# A helical minibinder against the archaeal protein E6H31_03740

An arginine on a loop between two helices marked this site on E6H31_03740, a DNA-binding protein from Archaea. Beside it lay a patch of leucines bordered by glutamines.

Target sequence: MSNGDYTDEELEALRRRRMAELQRSAYDEQRRSQAQQQVDRQKQSIIRQILTPEARQRLANIRMVKPEFAEELEMQLIQLAQSGRLQTQITDEQLKRTLVQLQSQKKEIKIRRA

Starting binder, 84 residues: SKLEYLREAVREYLSLLRQLRAAIRRGEVSEEEARRRLRAYTIQGLWLIVYLGTPGQIERGSREYGRDYARVARAIEEARRAAQ

Predicted starting complex, target first:
Amino acid sequence: MSNGDYTDEELEALRRRRMAELQRSAYDEQRRSQAQQQVDRQKQSIIRQILTPEARQRLANIRMVKPEFAEELEMQLIQLAQSGRLQTQITDEQLKRTLVQLQSQKKEIKIRRA
Amino acid sequence: SKLEYLREAVREYLSLLRQLRAAIRRGEVSEEEARRRLRAYTIQGLWLIVYLGTPGQIERGSREYGRDYARVARAIEEARRAAQ
């Protein structure tokens, strides 16, 4: 029935339109992926400037276990660096001390409804 | 000096925590936004204390943050219960 409802020219037009739609969709997906990769590269460039190699390794380990926390921590460190308040790289010892203090803050108020 | 810079920066982040608490109590901030701001102000303030501070300054600053953190966390929970 559908073949009887369309001429050969109409079928070719539908095919061309569908092909263009598929190409546009693939192009849009590629552009989104490339934009995300550029953002990730910029973040990593800043992180390498502000964290020592040992601190970067610790952050990577945190990301394997708590990826959302690692992303938040990374964003906050970048913002702090861009404010001009960091003069030297953040060492692994400083990262560890900050994490200990953050965990202590949570423990102090973790006693709640559960 | 670095000490004066540290003291002023810590004071700034503690002020942001107190302002956040007030905004939560006025219903001006969603729970998700409140928790995000709480983490951000606490993380940035603690980084500066650890980055610039002596051990004594770190201990004192962490206690100050702990008190204000607890007050904000309580305000979030109170606002959540009131919305139910």

All structures and binding effects described here came from computation, and none was measured.

The starting binder laid helix 2 across the leucine patch, with helix 1 beside target R85 and helix 3 along target Q101 and Q105. Each design was made from the parent sequence, meaning the best-ranked binder up to that point.

## The leucine patch and its flanks

Consider W47I with Y51A, both in helix 2. Predicted affinity rose greatly, and this became the parent sequence. Binder W47 had spread across target L77, L80, I90, Q94, L95 and T98, whereas isoleucine kept only L77 and L80. Alanine gave up the tyrosine's hydrogen bonds to target Q87 and T88. A smaller residue at 47 may have seated the helix better, but neither substitution was tested alone.

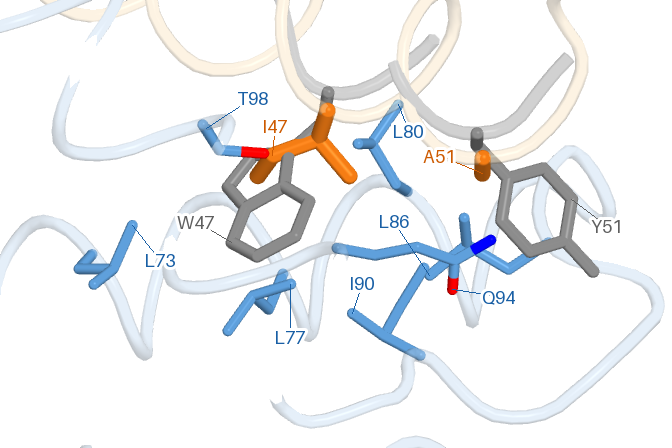
W47I and Y51A among target L77, L80, L86 and Q94, with old side chains gray, new ones orange and target residues blue. Here and below, any dashes link polar atoms that lie close in one sampled model; the description keeps to bonds found in a majority of the models.

Variant E31R, in helix 2, was modelled as a severely compromised binder. The glutamate had only grazed target R113, and the variant could not be placed reliably. Repulsion between the arginines was a plausible cause.

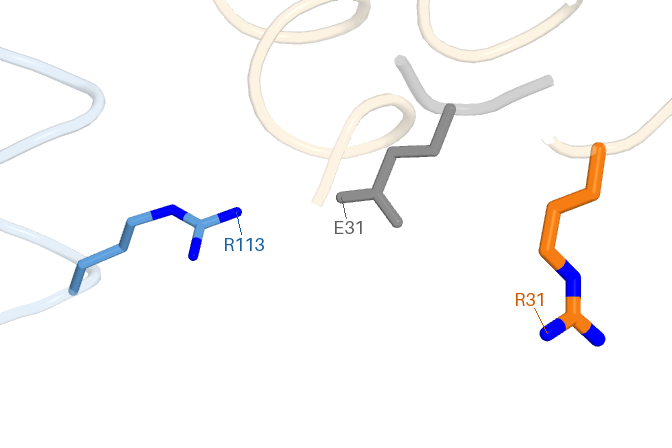
E31R near target R113, laid onto the parent's pose.

In a word, the prediction for R80T in helix 3 was neutral, and it was not kept. Threonine lost a marginal contact with target R113 that had apparently contributed little.

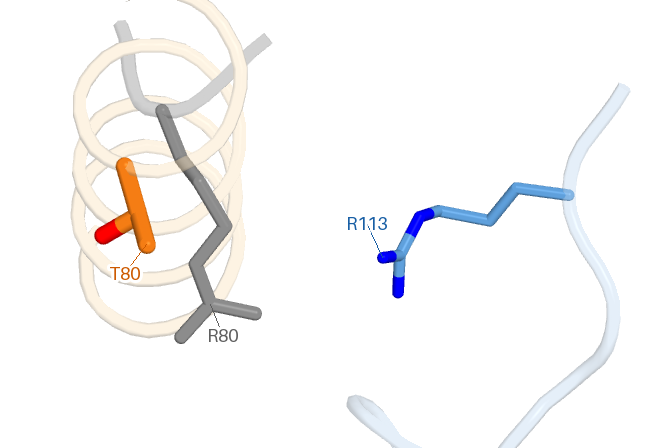
R80T near target R113.

## The target's Q101 and Q105 helix

L46N with I58D was expected to weaken binding sharply. Binder L46 had rested against target Q101 and L102, and binder I58, in helix 3, against target R97. No dependable binding mode remained, perhaps because small polar groups were costly to bury there.

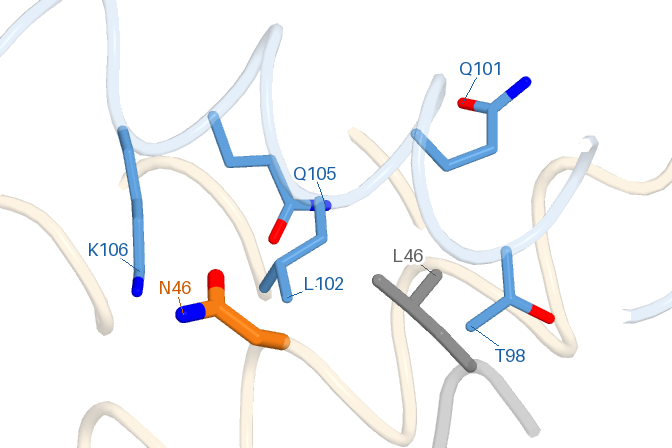
L46N beside target Q101, L102 and Q105, laid onto the parent's pose.

Consider A73Y with R80Q, both in helix 3. Computed affinity fell far below that of the parent sequence. The original residues had just brushed target I109 and R113, respectively, and the variant's placement was uncertain. Since binder position 80 had tolerated threonine, crowding by the tyrosine seemed the likelier cause.

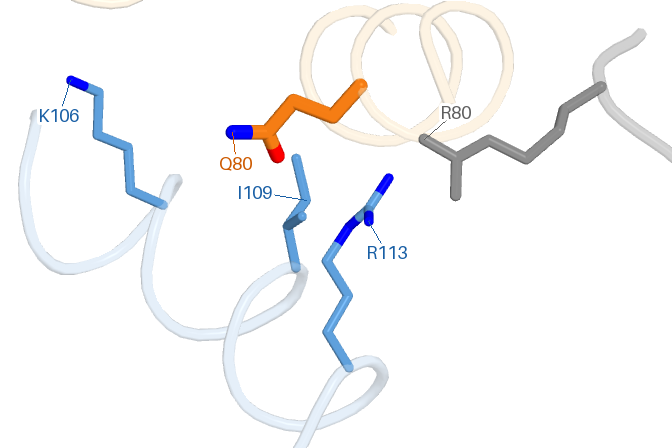
R80Q near target K106, I109 and R113, laid onto the parent's pose.

The design carrying E12Y and G66L behaved as a much poorer binder in the model. In helix 1, tyrosine still lay against target R85 but could not form the glutamate's salt bridge. In helix 3, leucine pressed on target Q105, which lost its hydrogen bond to the backbone of binder S62. Either polar loss could have outweighed the added packing.

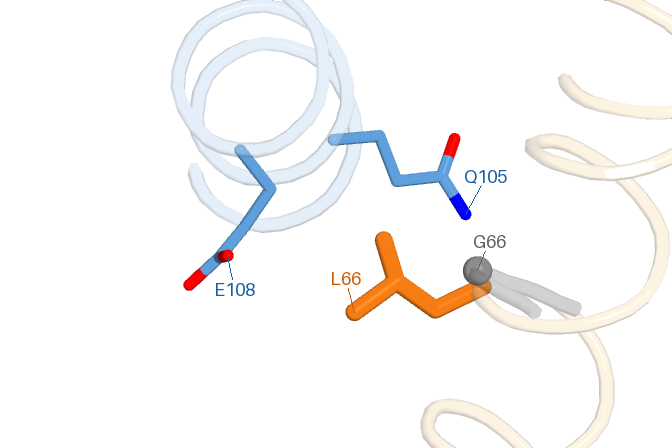
G66L beside target Q105 and E108.

## Helix 2 beside target L86 and Q76

For A51M, the predicted result in a word was better, and it entered the parent sequence. Alanine had scarcely reached target Q94, while methionine packed against target L86, and binder I47 gained contact with target I90. The longer nonpolar side chain probably filled space beside the loop.

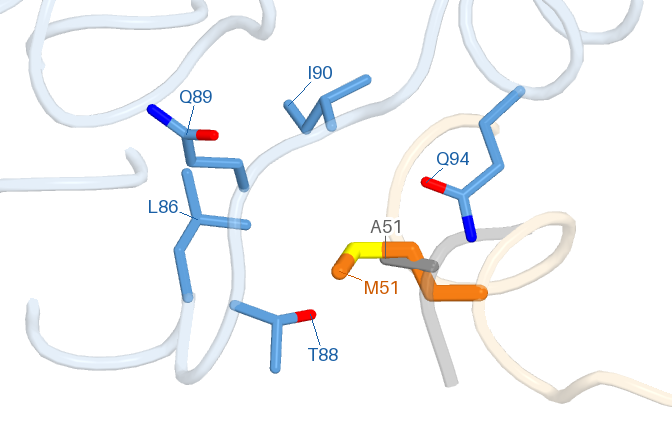
A51M among target L86, T88, I90 and Q94.

A40W was expected to weaken binding greatly. The alanine had sat just within reach of target Q76, and with tryptophan the complex had no well-defined arrangement. The large ring probably lacked room.

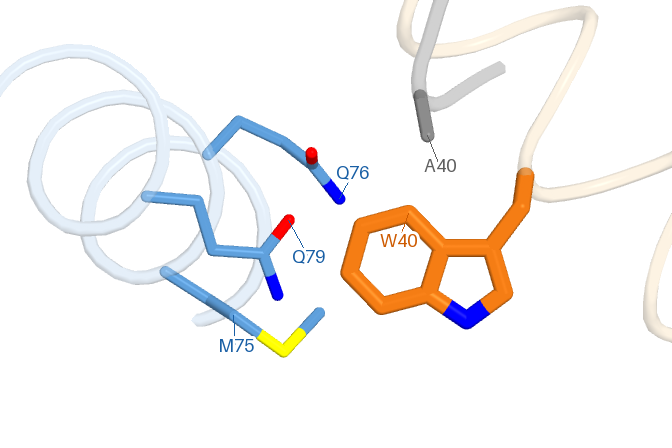
A40W near target M75, Q76 and Q79, laid onto the parent's pose.

## The helix 3 edge

Consider E28L, in a binder loop, with R74E in helix 3. Predicted affinity was neither raised nor lowered, and the parent sequence stood. Position 28 made no lasting target contact with either side chain. R74E removed a positive charge near target R112, but the pair showed no net benefit.

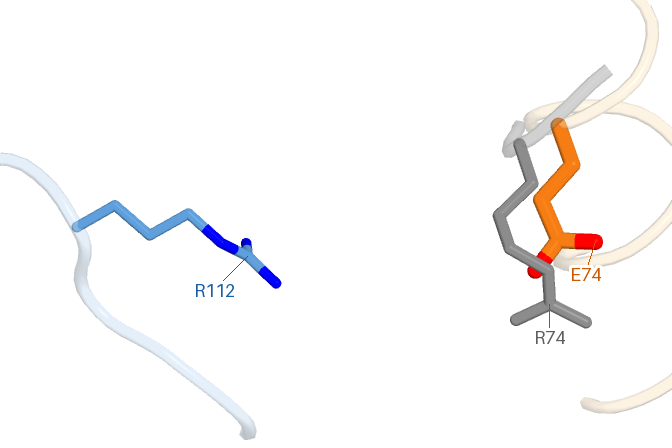
R74E near target R112.

Variant Y69A was modelled as an improved binder and was carried forward. The tyrosine had leaned on target Q105 and I109, contacts that alanine gave up. However, binder L46 now reached target Q105, and binder Y13 met target R85. Removing the ring may have let the rest of the interface settle closer.

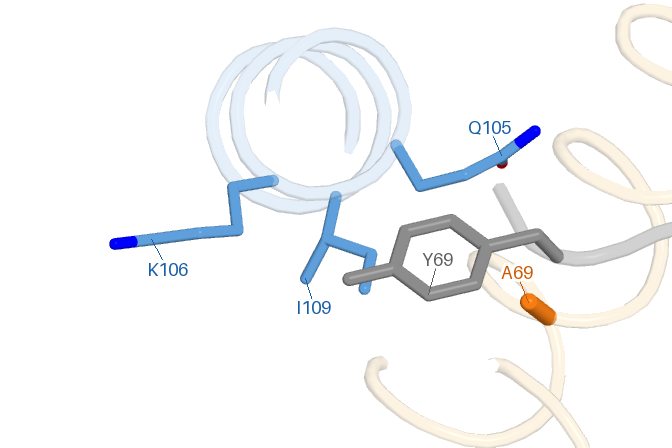
Y69A near target Q105, K106 and I109.

## The central helix and the target's R85 loop

Summed up in a word, the forecast for E12L with L46A was worse. Leucine forfeited the salt bridge to target R85. Alanine retained target Q101 and L102 but fell short of Q105, which also lost its hydrogen bond to the binder S62 backbone. Either substitution could have been responsible.

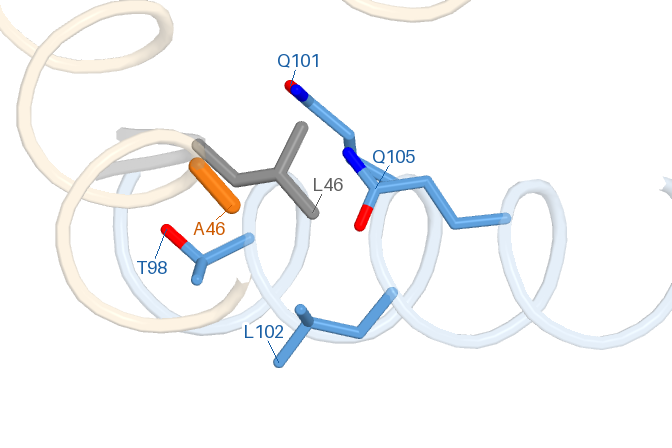
L46A among target T98, Q101, L102 and Q105.

I43V with L48R, both in helix 2, was expected to weaken binding severely. Valine touched target F69 in place of Q76, while arginine exchanged leucine's packing on target L80 and R85 for a hydrogen bond to Q76. The binder shifted, and its E12 salt bridge broke. Placing a charge against the leucine patch may have driven the move.

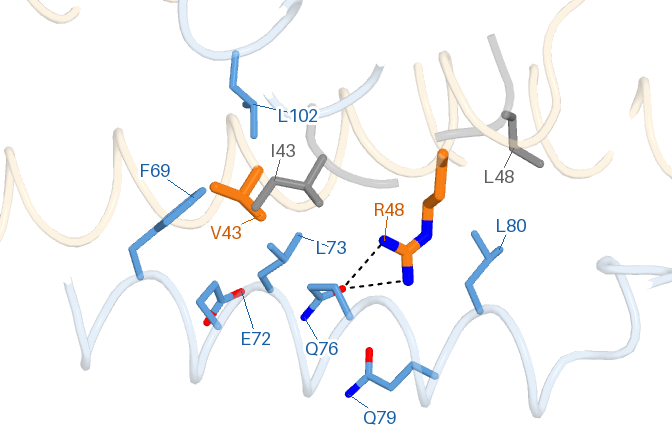
I43V and L48R among target F69, E72, Q76, L80 and L102.

Consider Y5F with A9G, both in helix 1. Computed affinity stayed about level, and neither was retained. Phenylalanine lost the hydrogen bond to the target G84 backbone but still covered target R85 and Q87, while glycine loosened contact with R85. Those lost interactions seemed dispensable.

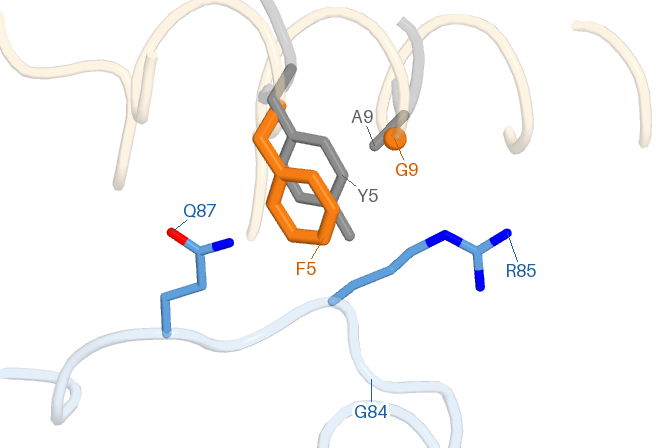
Y5F and A9G beside target G84, R85 and Q87.

The design combining Y5R and M51Y was predicted to be an improved binder and became the parent sequence. Arginine hydrogen-bonded to the target R85 backbone and to Q87. Tyrosine packed against target L86 and I90, and hydrogen-bonded to the T88 side chain and the Q87 and T88 backbone. Loops often leave backbone groups free for such partners, which may explain the gain, though the two contributions were not separated.

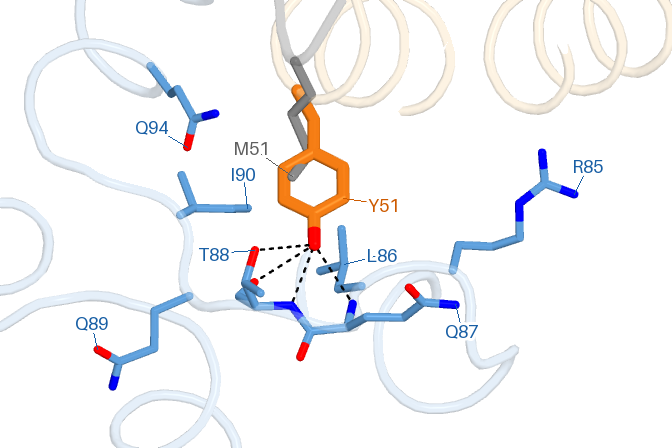
M51Y beside target L86, Q87, T88 and I90.

## The charged rim and adjoining core

In a word, R39A with I58R was computed to be worse. Alanine removed helix 2's salt bridge to target E72. Arginine at 58 formed another with target E93 but gave up isoleucine's packing on target R97 and Q101. The new charge pair apparently did not cover the losses.

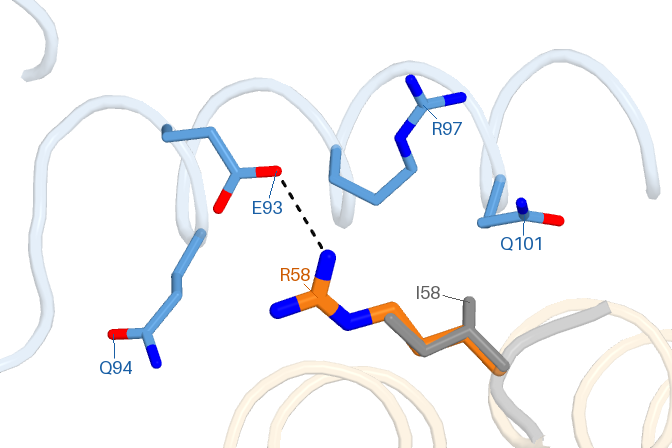
I58R among target E93, Q94, R97 and Q101.

L48V with I58E was expected to weaken binding by a wide margin. Valine still met target L80, but glutamate only skimmed target R97 and Q101, despite its charge complementing the arginine. Binder R5 also lost its bond to the target R85 backbone, and binder V50 left target T98. Position 58 seemed to need nonpolar packing, although the shorter valine may also have mattered.

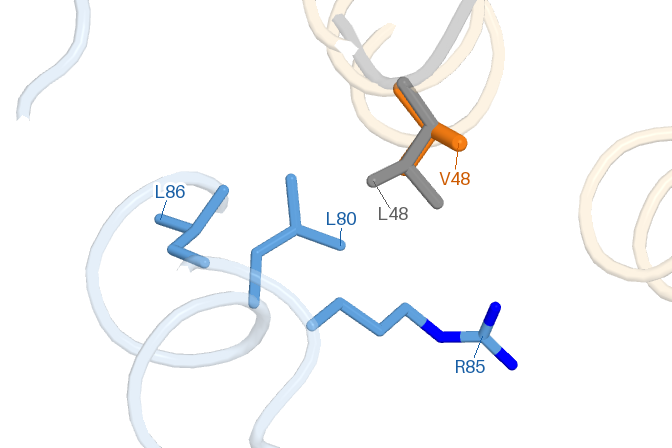
L48V beside target L80, R85 and L86.

Consider E8T, in helix 1, with L46M. Predicted affinity was essentially unchanged, so the parent sequence remained. Neither residue at position 8 engaged the target consistently. Methionine preserved leucine's contacts with target Q101, L102 and Q105 and added T98, suggesting that a similarly sized nonpolar side chain served equally well.

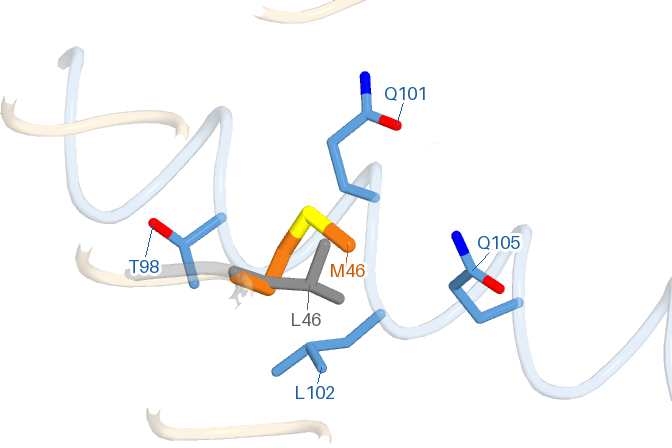
L46M among target T98, Q101, L102 and Q105.

## The whole interface

The best design overall carried Y5R, W47I and Y69A, with position 51 back at its original tyrosine. It was predicted to bind far better than the start, and its interface was modelled with confidence.

Final sequence: SKLERLREAVREYLSLLRQLRAAIRRGEVSEEEARRRLRAYTIQGLILIVYLGTPGQIERGSREYGRDAARVARAIEEARRAAQ

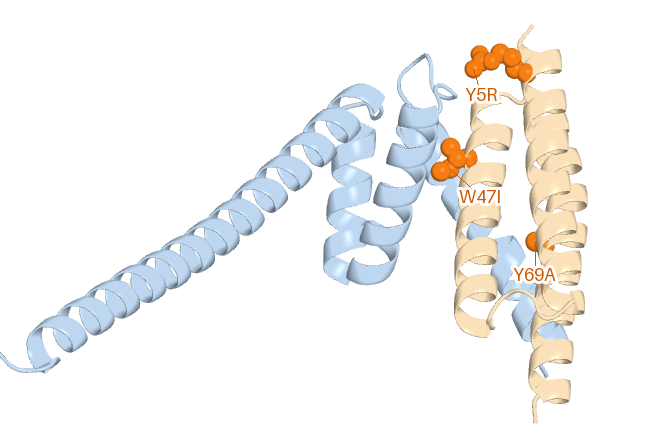
The final complex, with the target pale blue, the binder pale orange and the side chains that differ from the start as orange spheres.

The predictions favored an aliphatic face on helix 2, with binder I47 and L48 against target L80, binder I43 and L46 against target L102, and binder V50 against target Q94, R97 and T98. Methionine was an acceptable alternative at 46. At the target loop, the preferred binder combined R5 and Y51 for hydrogen bonding with E12 for the salt bridge to target R85. Elsewhere it kept R39 opposite target E72, nonpolar I58 along target R97, and a small residue at 69. Binder Q44 and S62 hydrogen-bonded to the bordering glutamines but were never varied.

The clearest things to avoid in the binder were arginine at 31 and tryptophan at 40, each tested alone. On the less direct evidence of paired substitutions, the predictions also disfavored tryptophan at 47, charge at 48 or 58, small or polar residues at 46, bulk at 66 or 73, and loss of the salt bridges at 12 and 39.